Scientist: Which surface of the target does the binder cover? The target is a restriction endonuclease from Aureimonas phyllosphaerae, and we start from a 70-residue minibinder.

Target: MPSDLNLNLDRVTAALRSRRMPVDTEARLQAEIGAVLADMGIPVTAEYRLDQRNRIDFFADGIGIEAKIGGGRLSVWRQLERYAAFPSITALVLVGTVAVPSSISTCGGKPFRHVSVGAGWL

Starting binder: MLETHNLKTLAEAERAVARLNREGFRLPLDENGNTGISFVTLPDGRRRYAYIYRTRDGSYRLMMFDRRAR

Structure prediction before any mutation:
Amino acid sequence: MPSDLNLNLDRVTAALRSRRMPVDTEARLQAEIGAVLADMGIPVTAEYRLDQRNRIDFFADGIGIEAKIGGGRLSVWRQLERYAAFPSITALVLVGTVAVPSSISTCGGKPFRHVSVGAGWL
Amino acid sequence: MLETHNLKTLAEAERAVARLNREGFRLPLDENGNTGISFVTLPDGRRRYAYIYRTRDGSYRLMMFDRRAR
Repeated sequence: MPSDLNLNLDRVTAALRSRRMPVDTEARLQAEIGAVLADMGIPVTAEYRLDQRNRIDFFADGIGIEAKIGGGRLSVWRQLERYAAFPSITALVLVGTVAVPSSISTCGGKPFRHVSVGAGWL
Repeated sequence: MLETHNLKTLAEAERAVARLNREGFRLPLDENGNTGISFVTLPDGRRRYAYIYRTRDGSYRLMMFDRRAR
């Protein structure tokens, strides 16, 4: 039974939610995400190439992680659905300021988690 | 602080990897021109992170930044 992915997804999601994230640029958000993943000690690749035209910000053990500050919700969602179609992606995490309904837990038939950042820490 | 360094060629990326690995990082380039993310612990307890990836135009980008370990 492939339950190890769900445990890693939960661990990754919790780690990202516990970290105060910068929201002034995507580059700084990406740097903080990279630090969280590296600190967890799992193999992680930044700017992971899914194919010649598609890259995801981070990839760790089948989990694709995308950082977004701004942008249209539909455009971001279509991007994530495109990533979910790749066999190497087994789960997706969106980190950023783009709104996603809290009830959404799948993307393209694969586990999905949203880490909302920026506003809720005061 | 976040530092971004653009490297035009594979040779430049390989020299950057060699320099950083002498400093204690583990940053071997893979077949796609990317490393994993690596860090060293500085004397004051901060972690310095680094990674390299190949850009769409075929050059390379080195990212470096520090964080206090939590």

Colleague: It covers a helix face with small residues at Ala31, Gly34, Ala35 and Ala38, flanked by acidic Glu32 and Asp39, plus the neighboring loop and strand from Val44 to Arg49. All the structures and outcomes we discuss are model predictions, not experimental results.

Scientist: Each design makes swaps in the parent, the best binder so far. What does Asn32Arg/Ile37Phe do?

Colleague: It is predicted to weaken binding sharply, leaving no reliable pose. In the parent, Asn32 grazes target Arg49, while Ile37 nestles against target Gly34, Ala38, Val44 and Phe58. A ring may be too bulky there, but the swaps are not separated.

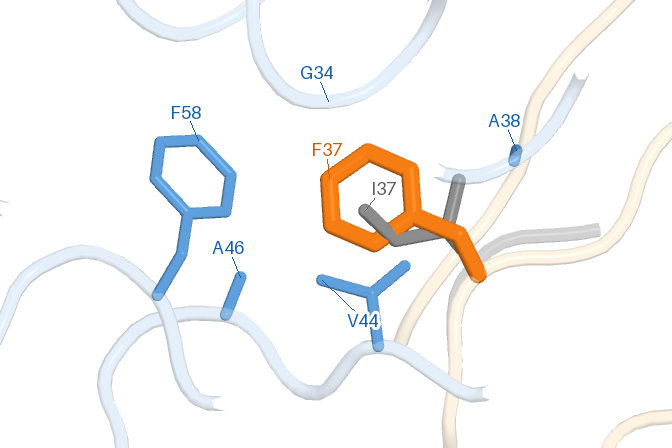
Ile37Phe near target Gly34, Ala38, Val44 and Phe58, with the old side chain gray, the new one orange and target residues blue. In every panel, a dashed line is a polar contact in that particular model; some don't hold up in repeat predictions, and the text doesn't count them.

Scientist: And Tyr51Phe/Phe65Ala, in the strands?

Colleague: That is computed to be very unfavorable, with no dependable placement. Tyr51, which rests on target Ala46, loses its hydroxyl, and position 65 loses the ring covering target Ala31 and Ala35. Either loss could matter.

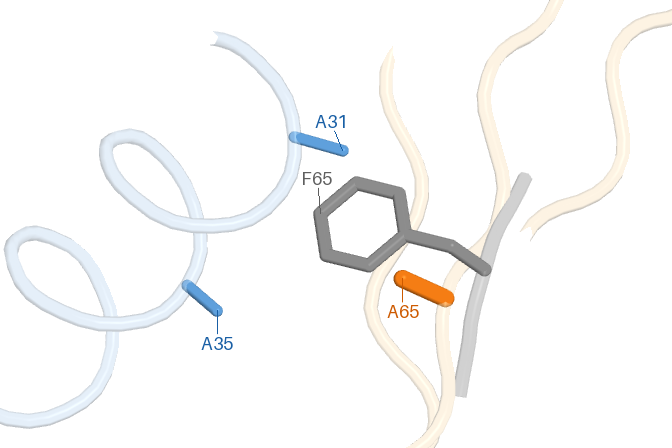
Phe65Ala beside target Ala31 and Ala35.

Scientist: What about Arg47Glu/Tyr51Trp?

Colleague: The pair is expected to reduce affinity greatly, and the pose is uncertain. Arg47 forms a salt bridge with target Asp39, which glutamate would probably repel. Tryptophan may also crowd target Ala46.

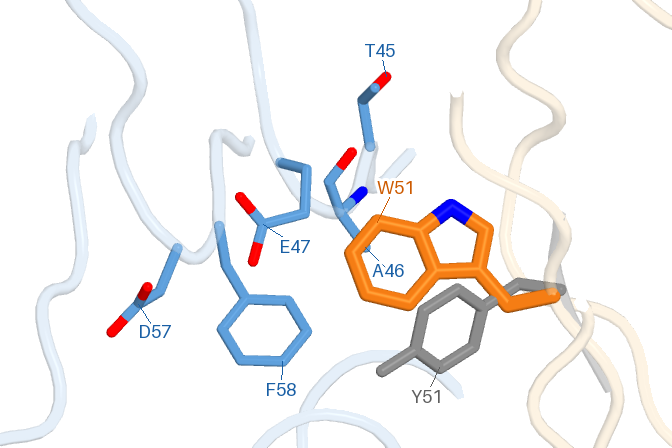
Tyr51Trp laid onto the parent's pose, near target Thr45, Ala46 and Glu47.

Scientist: How does Asn32His/Thr35Glu, in the loop, fare?

Colleague: It is predicted to diminish binding severely, with no convincing complex. The original residues only brush target Arg49 and Thr45, respectively, so their contacts don't explain the drop.

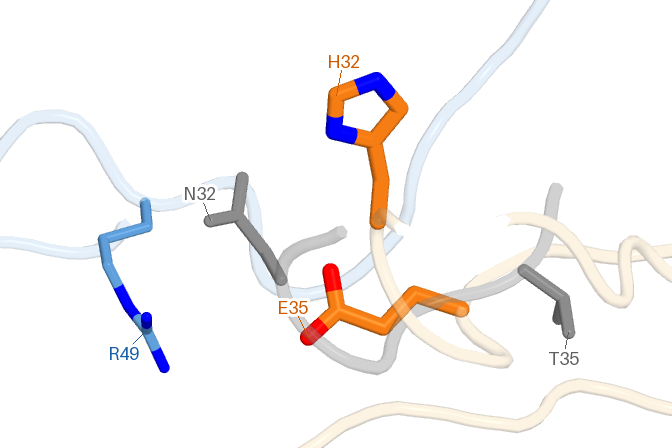
Asn32His/Thr35Glu laid onto the parent's pose, near target Arg49.

Scientist: Tyr51Met alone?

Colleague: This single swap is computed to be highly unfavorable. A flexible chain replaces the ring against target Ala46, and the pose becomes unreliable. Given the phenylalanine and tryptophan designs too, tyrosine's particular shape and hydroxyl may both matter.

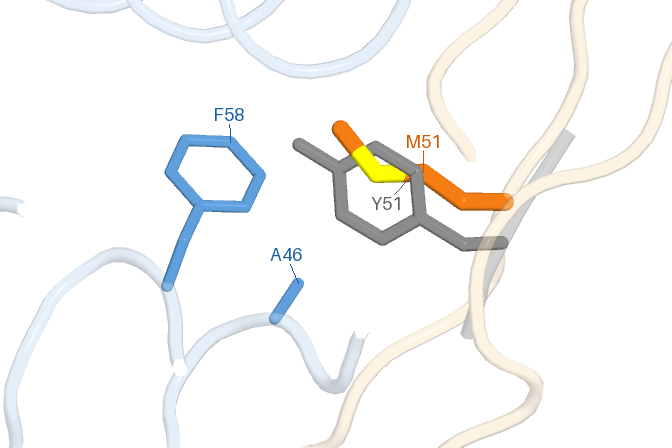
Tyr51Met near target Ala46 and Phe58.

Scientist: What happens with Leu2Asp/Tyr49Phe?

Colleague: Binding is predicted to weaken greatly, with no trustworthy pose. Leu2 sits against target Ala27, a poor partner for a charge. Tyr49 lies across target Ala35, Ala38 and Asp39 and hydrogen-bonds to that aspartate, which a phenylalanine side chain cannot do.

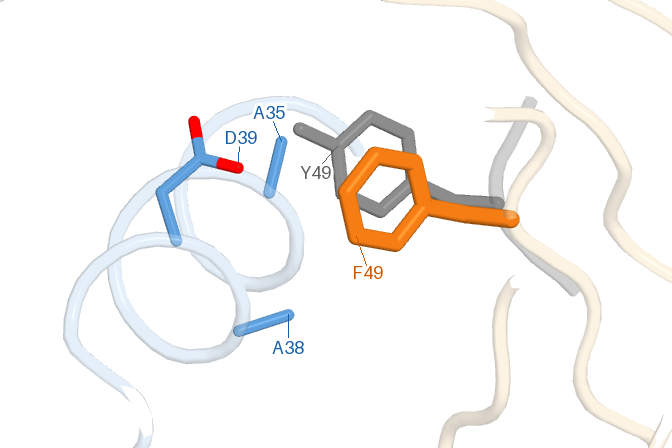
Tyr49Phe beside target Ala35, Ala38 and Asp39.

Scientist: And Arg47His?

Colleague: It is expected to reduce affinity. The salt bridge to target Asp39 gives way to a glancing contact, presumably because histidine is shorter and mostly neutral.

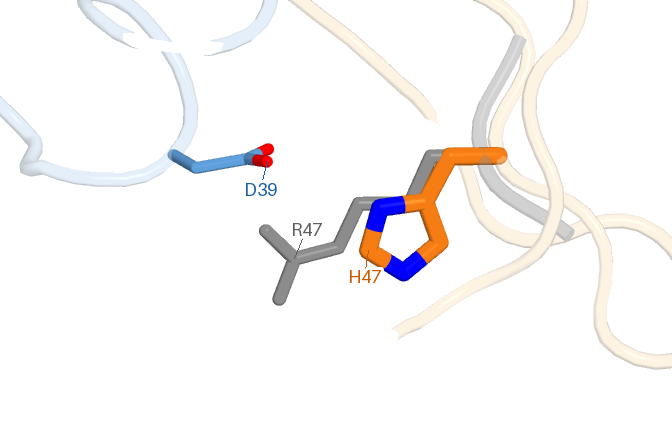
Arg47His beside target Asp39.

Scientist: What about Leu2Tyr/Arg67His?

Colleague: Predicted binding stays about level. Tyr2 lies against target Arg28 and Ala31 instead of Ala27. Arg67 has a salt bridge to target Glu32 but sits near the like charge of target Arg19, whereas His67 hydrogen-bonds to both. Gains and losses may cancel, and the parent stays.

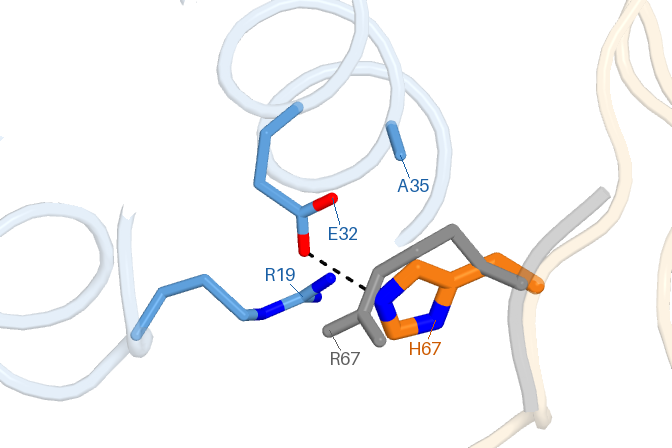
Arg67His near target Arg19, Glu32 and Ala35.

Scientist: Does Arg54Lys change anything?

Colleague: It is computed to be neutral and isn't kept. Both residues hydrogen-bond to target Arg55 through their backbone, which likely explains the tolerance.

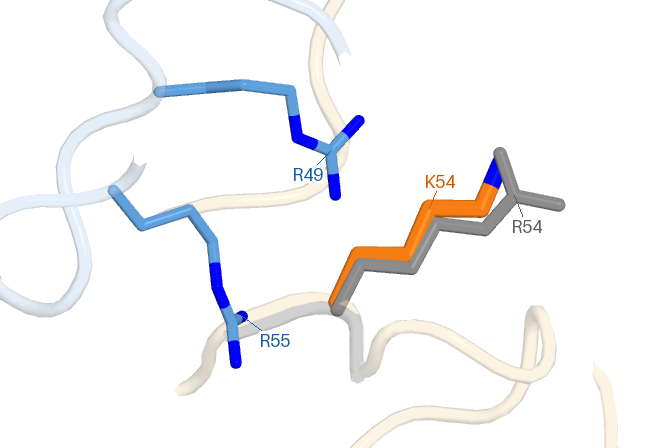
Arg54Lys near target Arg49 and Arg55.

Scientist: And Ile37Met/Arg67Glu?

Colleague: A large reduction in affinity is expected, and no clear pose emerges. Methionine may fit the patch around target Val44 less snugly than branched isoleucine, while glutamate puts a negative charge where arginine pairs with target Glu32.

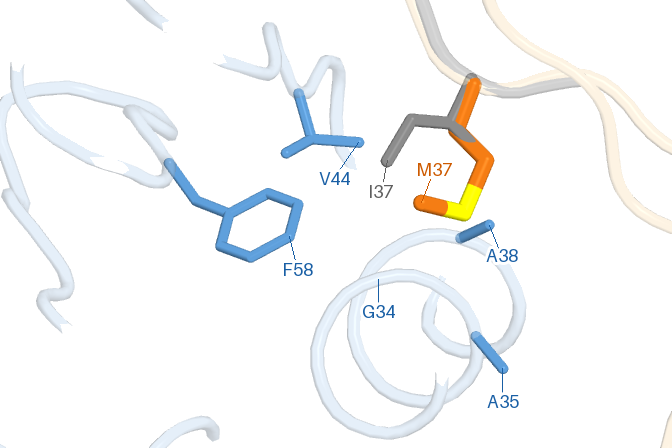
Ile37Met laid onto the parent's pose, near target Gly34, Ala38, Val44 and Phe58.

Scientist: How about Leu2Gln/Asn32Arg?

Colleague: This is predicted to strengthen binding, and it becomes the parent. Gln2 gives up steady contact with target Ala27. Where Asn32 hardly reached the target, Arg32 lies against and hydrogen-bonds to its Tyr48, and makes hydrogen bonds involving the backbone at its Arg49. Binder Arg67 also no longer sits close to target Arg19. Arg32 is the likelier contributor, which casts suspicion on Ile37Phe in the first design.

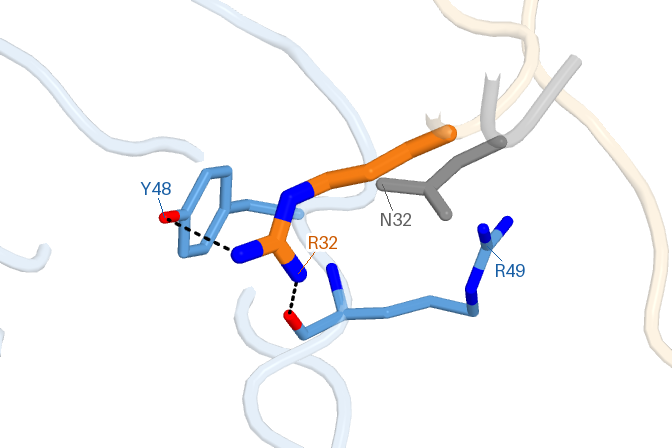
Asn32Arg beside target Tyr48 and Arg49.

Scientist: From that parent, what does Asn34His/Arg70Asp do?

Colleague: It is predicted to diminish binding steeply. His34 keeps asparagine's contact with target Thr45 but loses its hydrogen bond to the backbone of target Glu47. Asp70 only skims target Arg19, which Arg70 leans on despite their like charges. The lost hydrogen bond is a plausible cause.

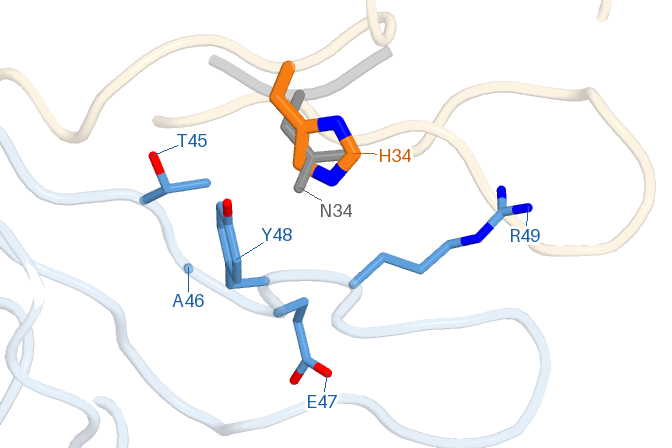
Asn34His near target Thr45, Ala46 and Glu47.

Scientist: And Tyr53Arg/Arg70Asn?

Colleague: That pair is computed to be strongly unfavorable, leaving the placement in doubt. It removes the ring lying on target Glu47 and the arginine touching target Arg19. Arg53 might pair with the glutamate, but nothing suggests such a trade pays.

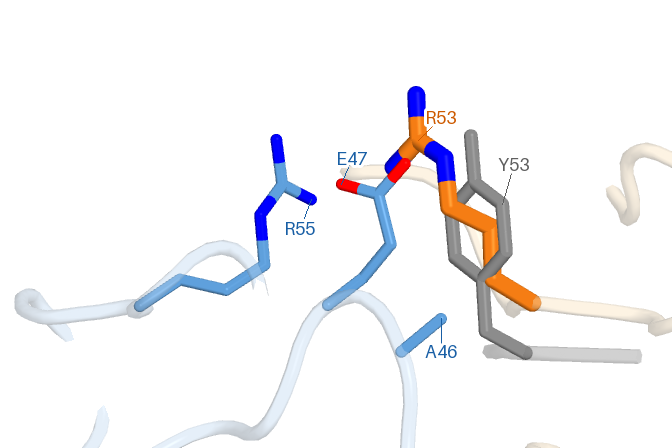
Tyr53Arg near target Ala46, Glu47 and Arg55.

Scientist: What about Ile37His/Arg54Gln?

Colleague: It is expected to reduce affinity substantially. His37 keeps isoleucine's neighbors, adds target Leu37, and trades a backbone hydrogen bond with target Val44 for a bond to the backbone of target Gly34. Gln54 bonds to target Arg49 instead of Arg55. The binder shifts, bringing its Tyr51 and Met63 against the helix, while its Arg32 loses hold of target Tyr48. The new contacts apparently don't compensate.

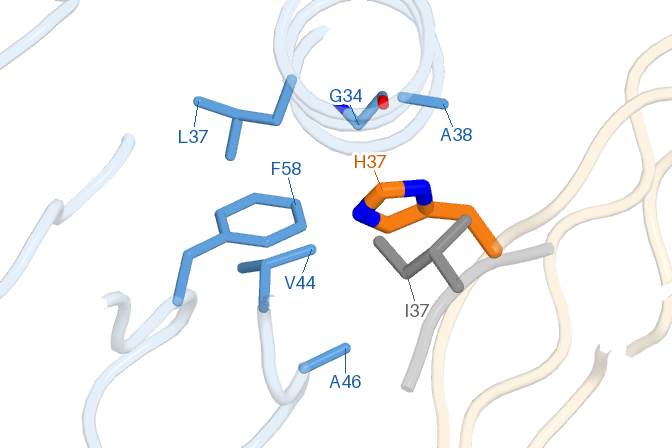
Ile37His among target Gly34, Leu37, Ala38, Val44 and Phe58.

Scientist: And Pro28Ala, in the loop?

Colleague: It is predicted to boost binding and is carried forward. Neither residue steadily touches the target, so contacts don't explain it. Perhaps removing proline's constraint lets the loop settle.

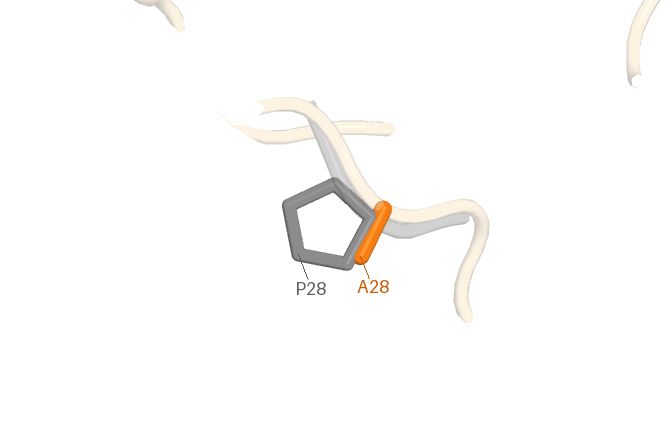
Pro28Ala, with no target residue close enough to draw.

Scientist: What does Ile37Phe/Tyr51Phe do to this parent?

Colleague: Predicted binding weakens drastically, and the model cannot place the binder with confidence. The swaps alter the residues resting on target Val44 and Ala46, and each has already appeared in an unfavorable pair.

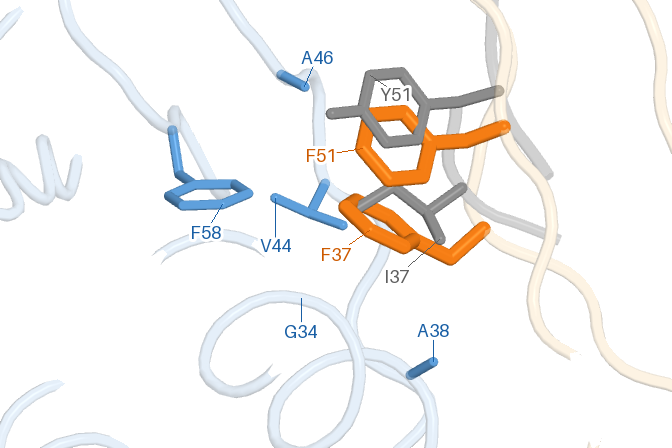
Ile37Phe/Tyr51Phe near target Gly34, Ala38, Val44, Ala46 and Phe58.

Scientist: How does Gly36Leu/Arg70Gln fare?

Colleague: It is expected to enhance affinity greatly, making it the new parent. Gly36 scarcely meets target Val44, whereas Leu36 covers both Pro43 and Val44, adding nonpolar contact. Gln70 only grazes target Arg19 and removes a like-charge pairing. Both may help, though the other designs removing Arg70 are unfavorable, so charge relief is no guarantee.

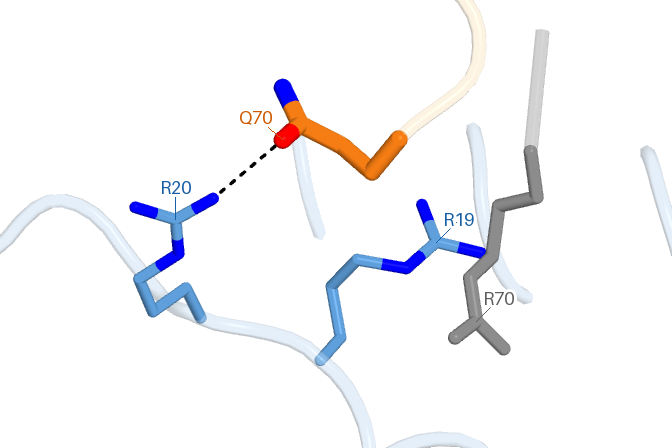
Arg70Gln near target Arg19 and Arg20, with the old binder laid onto the new pose.

Scientist: And Asn34Ala/Phe39Glu?

Colleague: Those swaps are computed to be very unfavorable, with no credible pose. Alanine cannot supply Asn34's hydrogen bonds to the backbone of target Ala46 and Glu47. Glutamate puts a charge where Phe39 covers nonpolar target Ala38.

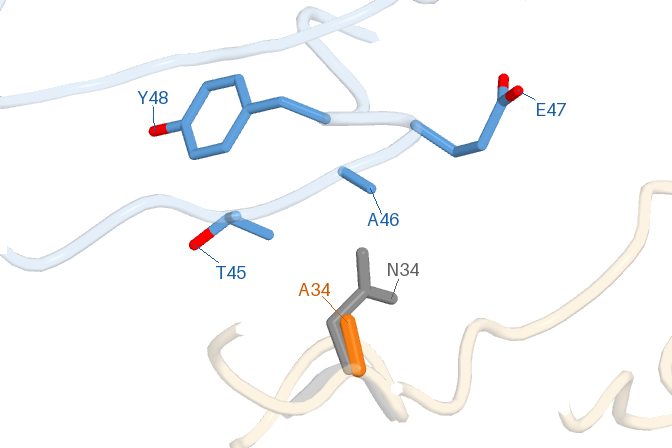
Asn34Ala near target Thr45, Ala46 and Glu47.

Scientist: What about Gln2Ala/Arg32Phe?

Colleague: That is predicted to diminish binding. Position 2 loses only a faint touch on target Ala27. Phe32 drops arginine's bonds to target Tyr48 and Arg49, and binder Asn34 loses its hold on target Thr45 and Ala46. Arg32 may therefore help steady the loop.

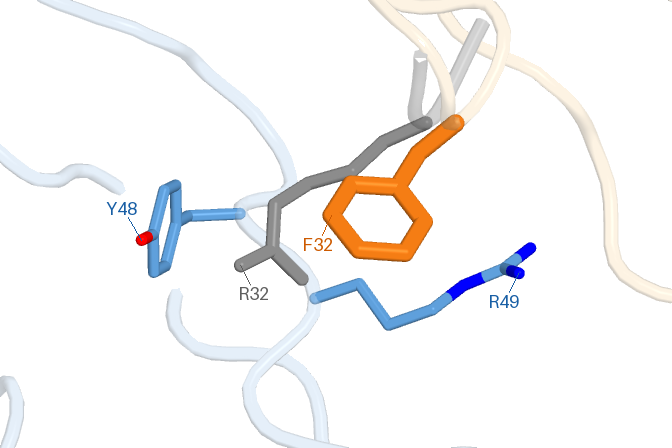
Arg32Phe near target Tyr48 and Arg49.

Scientist: Which design is best overall?

Colleague: The one carrying Leu2Gln/Pro28Ala/Asn32Arg/Gly36Leu/Arg70Gln. It is predicted to bind far more strongly than the starting binder, with a confidently modelled interface.

Final binder: MQETHNLKTLAEAERAVARLNREGFRLALDERGNTLISFVTLPDGRRRYAYIYRTRDGSYRLMMFDRRAQ

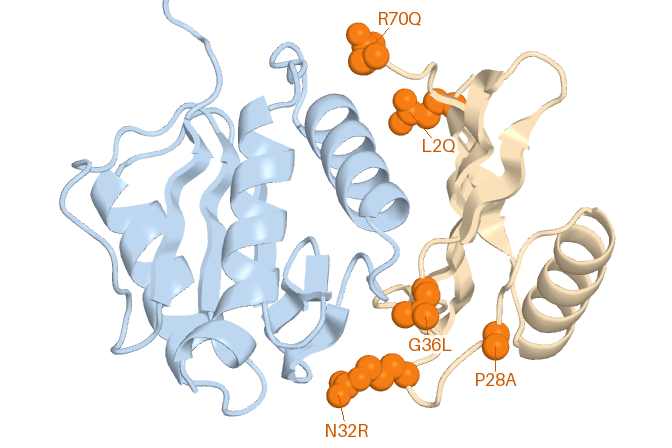
The final complex, with the target pale blue, the binder pale orange and side chains that differ from the start as orange spheres.

Scientist: So what does this target want from a binder?

Colleague: The predictions favor nonpolar cover with polar anchors around it. Binder Phe39, Tyr49 and Phe65 lie over the helix alanines, Ile37 fits between the helix and target Val44, and Leu36 extends the cover to target Pro43. Tyr51 and Tyr53 rest on target Ala46 and Glu47. In the binder's loop, Arg32 and Asn34 supply hydrogen bonds along target Ala46 to Arg49, and alanine is preferred to proline at 28. Target Asp39 favors a long, positive side chain at 47, while Arg67 pairs with both target Glu32 and Asp39.

The predictions argue against replacing Tyr51 or Arg47, each tested alone. Evidence from paired swaps is less certain, but it discourages replacing Ile37 or Asn34, stripping the aromatic cover, and pointing acidic side chains at the target's acidic helix residues.